Researcher: The target is a DNA metabolism protein from Clostridia, and the site is a mostly helical surface with adjoining loops. The binder is a nanobody.

Target sequence: MNQEKRILVCEDSMEGIFSAVYDGWKECAGGCKVNIQTSFPVSMELFTSYREIATDQSKAGKVMRTILMRLGSEVYEQICLAAASADEDRGTAIYYVLHRALGGGRCEKRVMEALADPYVSRVAKMALCVKREYHHYFGFVRFREIGGRFLLAKIQPGNDILSLMALHFSNRFPNENWVIYDEKRQKALCHEKGKECVMRKEVRIQVPGSAVGDMGEYEELWQTFCDSISIEARRNEKLQKQMLALHFRSNMPEFSVKG

Starting nanobody: EVQLVESGGGLVQPGGSLRLSCAASGFGFAYSIMSWVRQAPGKGLEWVATIGIYDGLKDYVDSVKGRFTISRDNAKKSLYLQMNSLRAEDTAVYYCAKIFPFLPGNDSRGQGTLVTVSS

Computed backbone of the complex, before any changes:
């Protein structure tokens, strides 16, 4: 009797979730029902196995490409928005929406119209909530100038919206150095004048000193920004692909073909 | 290790019926999208029918709609294709397939079972 449940535990990120979708589709032995979460539960459930899923950029990319190519840009947008949600069930909901959509039949590009399906309804709701939140920040991000070097905004969004903001703020402030820092997730979206945005993870902007000339905070942030530029110069292609997959460009370079 | 074993093929006259079975092991059958595909002599693979997870959505190629019914028994880890009103053009080797949509050519399928529709 195959009543066992499998929980795939992945990184709290779009890449983590899509890596888990890829691996969950390979199926576990014994017919387990698959759920996807980003944290281990406080209390383990009976008849449930837990498997950590390593983030794999190639697997995540294949999932995202399949969604875009088979289901179209509108469904792709909704799934990416839902993946940015903070809701713990987003991975599971996306997983089963994809099973509905990619399981054959005439509803592939229209899968999100099937709102009677509880997973479709959940994805649509999460996508709407995420979209409303980052649109709010388009009008309400507050930058302060730091030492004549760059503009800094600190935010604490409920959802993981930072990468979704890249295109908007790159267009709005193309001739400025700026950083948008997600304090909740310790991530920074960094823009140097004349260059493409870079996402930097594990950034700490916690320096004592609200005193005049708080250079410690400036020095740590500026050092992190410089390290991000120096370290990611060789890996800019990977970060650029992640940024493109997560923000809404009308022209998706993966399909415009550099060959 | 995924294993799929098809059975139930045979020789049948036009207008007859057959029921194909596929025994599955080595994976989470209940949570897998399953399909039937077929290959007529000298031709490429043709998709016939797909069934979603549990008793999810069923879909069929137009040429078999109304004549073929795909079904699954998750407790027995078995996939079925009921074929009614068979025609000569249904002659083919029929394969059960486990769908993996993220990498082309990575669907799993069995050895197939031959269906011959002939007078």
């Amino acid at each position: 009797m195959n009543q066992e449940k499998r929980i795939l535990v992945c990184e709290d990120s779009m890449e983590g979730i899509f890596s888990a979708v890829y691996d969950g589709w390979k199926e576990c032995a014994g017919g387990c029902k698959v759920n996807i979460q980003t944290s281990f539960p406080v209390s383990m459930e009976l008849f449930t196995s837990y498997r950590e899923i390593a983030t794999d950029q190639s697997k995540a990319g294949k999932v995202m490409r399949t969604i875009l190519m088979r289901l179209g840009s509108e469904v792709y947008e909704q799934i990416c928005l839902a993946a940015a949600s903070a809701d713990e069930d987003r991975g599971t909901a996306i997983y089963y929406v994809l099973h509905r959509a990619l399981g054959g039949g005439r509803c592939e590009k229209r899968v999100m119209e099937a709102l009677a399906d509880p997973y479709v309804s959940r994805v649509a709701k999460m996508a709407l909530c995420v979209k409303r939140e980052y649109h709010h920040y388009f009008g309400f991000v507050r930058f302060r100038e730091i030492g004549g070097r760059f503009l800094l905004a600190k935010i604490q969004p409920g959802n993981d919206i930072l990468s979704l903001m890249a295109l908007h703020f790159s267009n709005r402030f193309p001739n400025e150095n700026w950083v948008i820092y997600d304090e909740k997730r310790q991530k920074a979206l960094c823009h140097e004048k004349g260059k493409e945005c870079v996402m930097r993870k594990e950034v700490r902007i916690q320096v004592p000193g609200s005193a005049v000339g708080d250079m410690g905070e400036y020095e740590e942030l500026w050092q992190t920004f410089c390290d991000s530029i120096s370290i990611e110069a060789r890996r800019n292609e990977k970060l650029q692909k992640q940024m493109l997959a997560l923000h809404f460009r009308s022209n998706m370079p993966e399909f415009s073909v550099k060959g | 290790e995924v294993q799929l074993v098809e059975s139930g093929g045979g020789l049948v006259q036009p207008g007859g019926s057959l029921r194909l079975s596929c025994a599955a092991s080595g994976f989470g059958f209940a949570y897998s999208i399953m399909s039937w595909v077929r290959q007529a002599p000298g031709k490429g693979l043709e998709w016939v029918a797909t069934i979603g997870i549990y008793d999810g959505l069923k879909d069929y190629v137009d040429s078999v709609k109304g004549r073929f019914t795909i079904s699954r028994d998750n407790a027995k880890k078995s996939l079925y294709l009921q074929m009614n009103s068979l025609r000569a053009e249904d002659t083919a080797v029929y394969y059960c397939a486990k769908i993996f949509p993220f990498l082309p050519g990575n669907d799993s399928r069995g050895q197939g079972t031959l269906v011959t529709v002939s007078s």

Modeller: Structures and binding effects alike are computed, not measured. Residues are numbered sequentially along each chain, not by an antibody scheme.

Researcher: The first trial is S32G/Y54A/K98R. Binder S32 in CDR1 and Y54 in CDR2 make no lasting contact, while K98 in CDR3 grazes target W25 and K26. Do these mutations compromise binding relative to the start?

Modeller: Yes, they are predicted to. The variant has no reliable pose, and the sparse original contacts don't explain why. The start remains the working design.

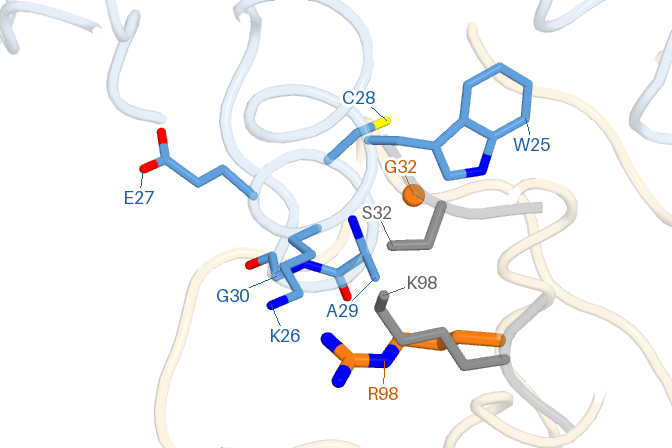
Binder K98R and S32G are shown with target W25 through G30, with old side chains gray, new ones orange and target residues blue. Dashes in these pictures mark polar contacts in a single prediction; only those that persist from model to model count as bonds in the text.

Researcher: In K58T/F100N, binder K58 in CDR2 has no steady partner, and F100 in CDR3 rests against target Y22, W25 and K26. Is this variant worse at binding than the working design?

Modeller: Yes, it is predicted to be worse, and its placement is uncertain. Lost ring packing may contribute, but the two mutations can't be separated.

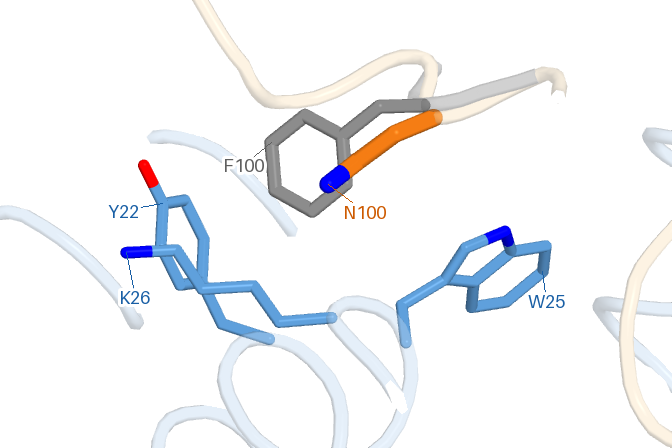
Binder F100N is overlaid on the earlier pose, beside target Y22, W25 and K26.

Researcher: Next comes K58T/F102W/L103D. Binder K58 has no steady contact. In CDR3, F102 sits among target V21, Y22, W25, V63, T66 and L102, while binder L103 brushes target Y22 and K62. Is binding better afterward, or not?

Modeller: Far better, by prediction, and this becomes the working design. Binder W102 keeps those contacts and reaches target L98. Binder D103 hydrogen-bonds to target Y22 and forms a salt bridge with target K62. Binder T58 and G52 gain backbone hydrogen bonds to target G105 and G103, respectively. Aspartate plausibly suits a neighboring hydroxyl and positive charge better than leucine does, though no single mutation can take the credit.

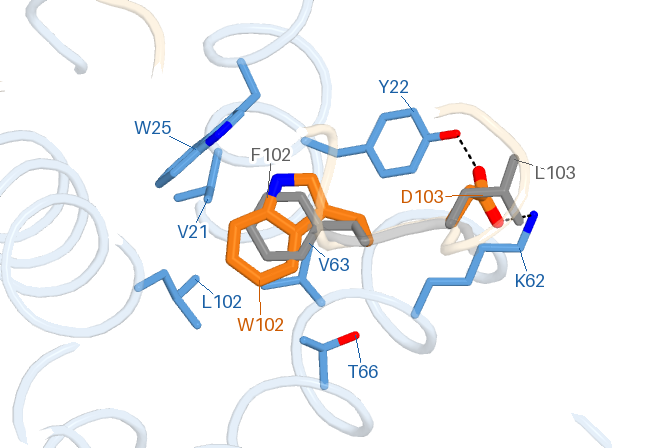
Binder F102W and L103D appear with target V21, Y22, W25, K62, V63, T66 and L102.

Researcher: For F27S/D55Y, binder F27 in CDR1 lightly touches target C28 and A29, and binder D55 in CDR2 has no regular partner. Does the pair compromise binding?

Modeller: Yes, the predicted loss is large, with no dependable pose. Binder F27 might support the shape of CDR1, but the contacts alone don't explain the drop.

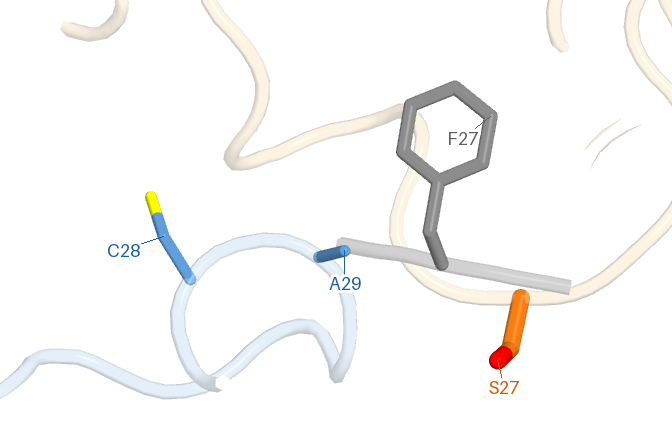
Binder F27S is shown beside target C28 and A29.

Researcher: F100D/W102Y changes two binder rings: F100, against target Y22, W25 and K26, and W102, in the helical pocket around target V21, W25 and V63. Is this variant worse?

Modeller: No, it is predicted to bind better, and both mutations carry forward. Binder Y102 keeps the pocket contacts except target L98, while binder D100 only skims target W25 and K26. The pose shifts, bringing binder I33 and I53 against target W25. That repacking may compensate for the ring removed at binder position 100.

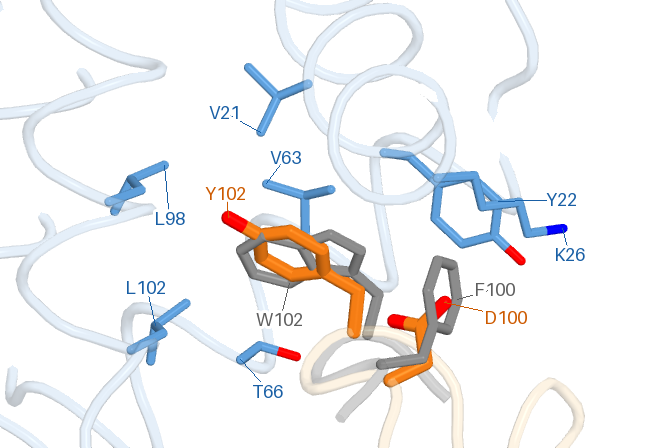
Binder W102Y and F100D appear with target V21, Y22, K26, V63, T66, L98 and L102.

Researcher: D100M/Y102L replaces the binder's loosely engaged aspartate and its pocket tyrosine. Is binding better, or not?

Modeller: It's far worse in the prediction. Binder M100 lies against target Y22 and W25, but the new leucine misses target Y22 and L102, and binder I33 and I53 leave target W25. Leucine probably fills the pocket less well than a broad ring.

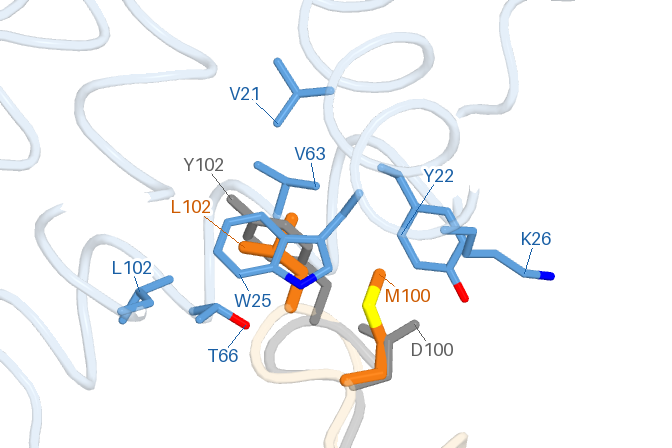
Binder Y102L and D100M are drawn with target V21, Y22, W25, K26, V63, T66 and L102.

Researcher: In T50Q/Y54N/D100W, binder T50 in CDR2 touches target G105. Binder Y54 now hydrogen-bonds to target H99 and leans on target G103, while binder D100 makes only glancing contact. Does this set compromise binding?

Modeller: Yes, modelled binding weakens. Binder Q50 hydrogen-bonds to the target G105 backbone and binder W100 meets target Y22 and K26, but binder N54 has no steady partner. Losing the tyrosine's contacts may outweigh those gains.

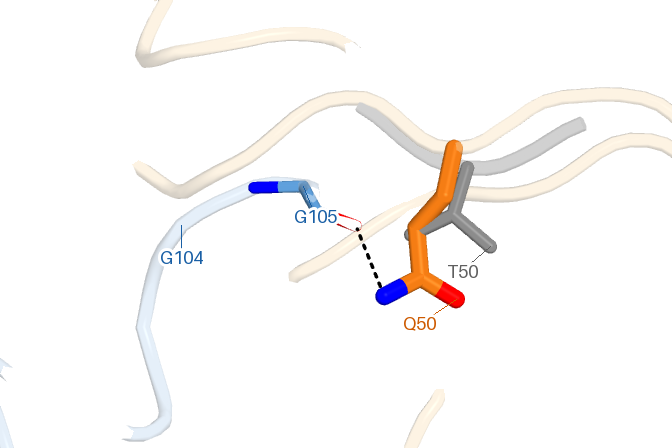
Binder T50Q is shown with target G104 and G105.

Researcher: I53T alters a binder CDR2 residue that presses against target W25 and shares a backbone hydrogen bond with target G103. Is this variant worse than the working design?

Modeller: Yes, its computed binding is worse. The backbone bond survives, but the contact with target W25 goes, as does binder L57's packing against target G104. The smaller, more polar threonine probably covers the tryptophan poorly.

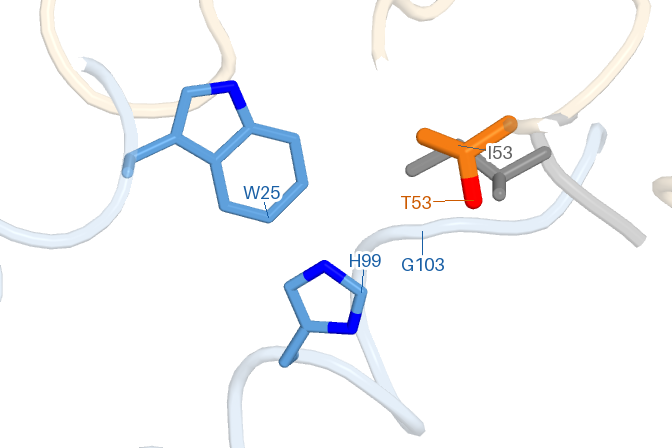
Binder I53T appears with target W25, H99 and G103.

Researcher: With I33V/N106D, binder I33 in CDR1 touches target W25 and G103, and binder N106 in CDR3 hydrogen-bonds to target Y22. Is binding better, or not?

Modeller: It's predicted to be worse. Binder V33 keeps target G103 but no longer reaches W25, and binder D106 loses the hydrogen bond. Either loss could matter, and a new salt bridge from binder D100 to target K26 apparently doesn't make up for them.

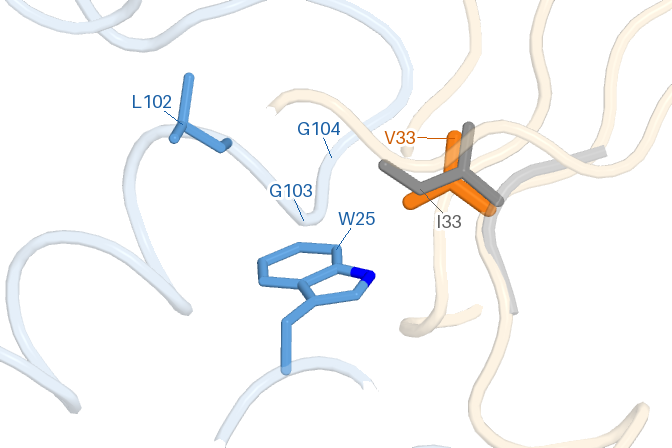
Binder I33V is drawn with target W25, L102, G103 and G104.

Researcher: Y102K replaces the binder ring surrounded by target V21, Y22, W25, V63, T66 and L102. Does it compromise binding?

Modeller: Yes, severely by prediction, and no trustworthy pose emerges. Lysine likely fits badly because it removes the ring and brings a charge to a largely nonpolar pocket.

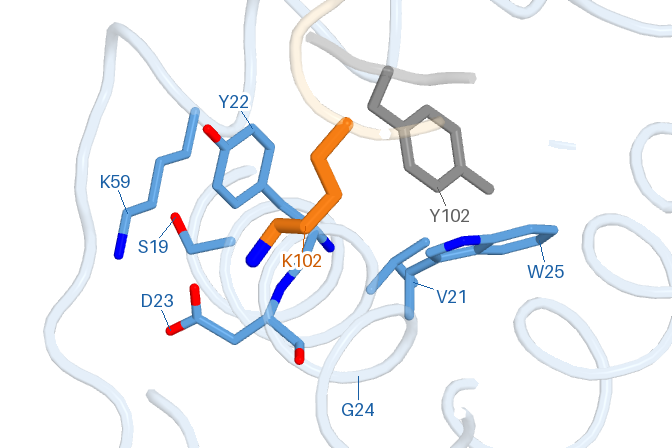
Binder Y102K is overlaid on the earlier pose, with target residues including V21, Y22, W25 and K59.

Researcher: In L57Y/D59N/Y102F, binder L57 in CDR2 touches target G104 and bonds backbone to backbone with target G105. Binder D59 forms a salt bridge with target R106, and binder Y102 occupies the pocket. Is this variant worse?

Modeller: Yes, far worse as modelled. Binder F102 keeps the same pocket partners, but Y57 loses the backbone bond and N59 the salt bridge. Binder I33 and I53 also come off target W25. That suggests trouble in CDR2, although a role for the missing tyrosine hydroxyl can't be excluded.

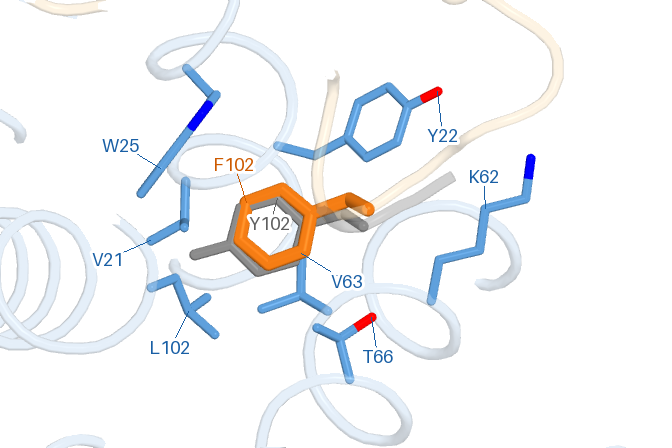
Binder Y102F appears with target V21, Y22, W25, K62, V63, T66 and L102.

Researcher: For Y31Q/I53S/Y54S, binder Y31 in CDR1 lies against target C28, A29 and G31. Binder I53 contacts target W25 and G103, and binder Y54 contacts target H99 and G103. Is binding better, or not?

Modeller: It's expected to be much weaker. Binder Q31 retains only target C28, while binder S53 keeps just its backbone bond and S54 disengages. These smaller, polar side chains probably give up too much packing together.

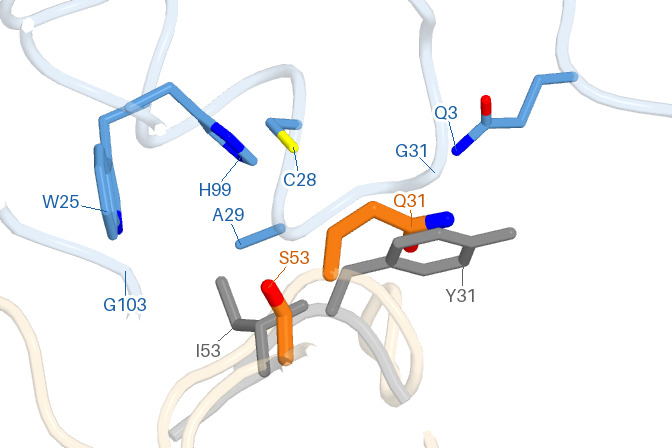
Binder Y31Q and I53S are shown with target W25, C28, A29, G31, H99 and G103.

Researcher: I33S changes the binder isoleucine resting on target W25 and G103. Does it compromise binding?

Modeller: Yes, predicted binding falls sharply, and the variant can't be placed reliably. Considering that valine also falls short of target W25, this position seems to need isoleucine's nonpolar reach.

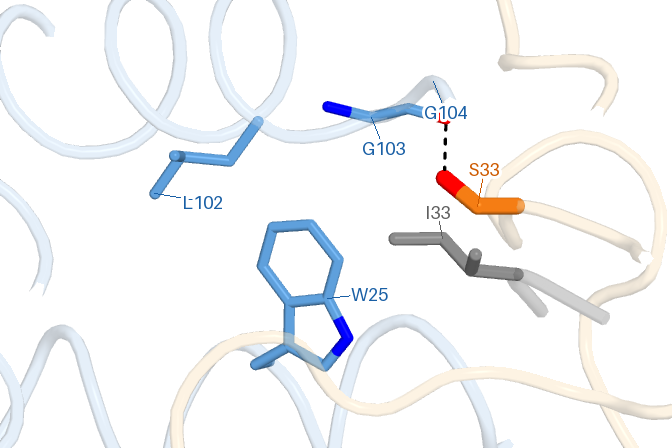
Binder I33S is drawn with target W25, L102, G103 and G104.

Researcher: Y102I/N106F replaces the binder's pocket ring and the asparagine that hydrogen-bonds to target Y22. Is this variant worse?

Modeller: Yes, far worse by prediction, with no convincing pose. Isoleucine lacks a flat aromatic face, and phenylalanine's side chain can't make that hydrogen bond, so either could be responsible.

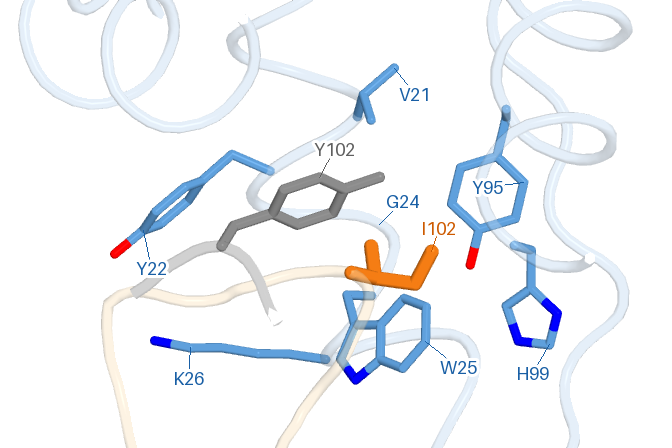
Binder Y102I is overlaid on the earlier pose, with target residues including V21, Y22, W25 and H99.

Researcher: L57S changes the binder leucine that touches target G104 and shares a backbone hydrogen bond with target G105. Is binding better, or not?

Modeller: Better, yes, in the prediction, and the mutation is kept. Binder S57 preserves both interactions and adds a hydrogen bond to the target G105 backbone, while binder Y54 gains packing against target R100. A small hydroxyl side chain probably suits the exposed backbone of this glycine-rich loop.

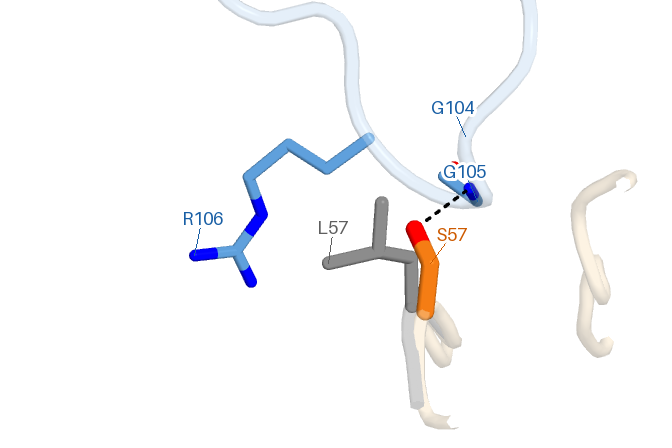
Binder L57S appears with target G104, G105 and R106.

Researcher: Which design ranks best overall?

Modeller: The one carrying L57S/K58T/F100D/F102Y/L103D relative to the start. It is predicted to bind far better than the start, with a confidently modelled interface.

Its sequence is: EVQLVESGGGLVQPGGSLRLSCAASGFGFAYSIMSWVRQAPGKGLEWVATIGIYDGSTDYVDSVKGRFTISRDNAKKSLYLQMNSLRAEDTAVYYCAKIDPYDPGNDSRGQGTLVTVSS

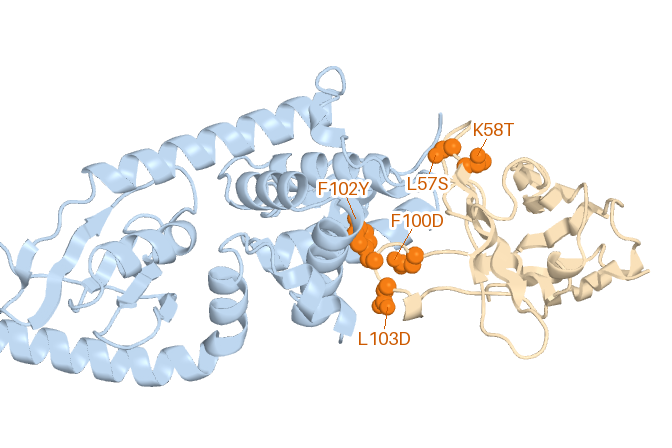
The whole final complex shows the target in pale blue and the binder in pale orange, with side chains that differ from the start as orange spheres.

Researcher: What does this target want from a binder?

Modeller: The predictions favor an aromatic ring at binder position 102, tyrosine in the best design, for the helical pocket, and isoleucines at binder 33 and 53 to cover target W25. Around that core they favor matched polar partners: binder D103 for target K62 and Y22, binder N106 for target Y22, binder Y54 for target H99, and binder D59 for target R106, though those four change only alongside other mutations. At binder 57, they favor serine against the target's glycine-rich loop.

They disfavor lysine at binder 102, and probably aliphatic side chains there too, as well as small polar replacements for either isoleucine. Bulk at binder 100 appears dispensable, and added contacts there don't rescue variants that give up packing elsewhere.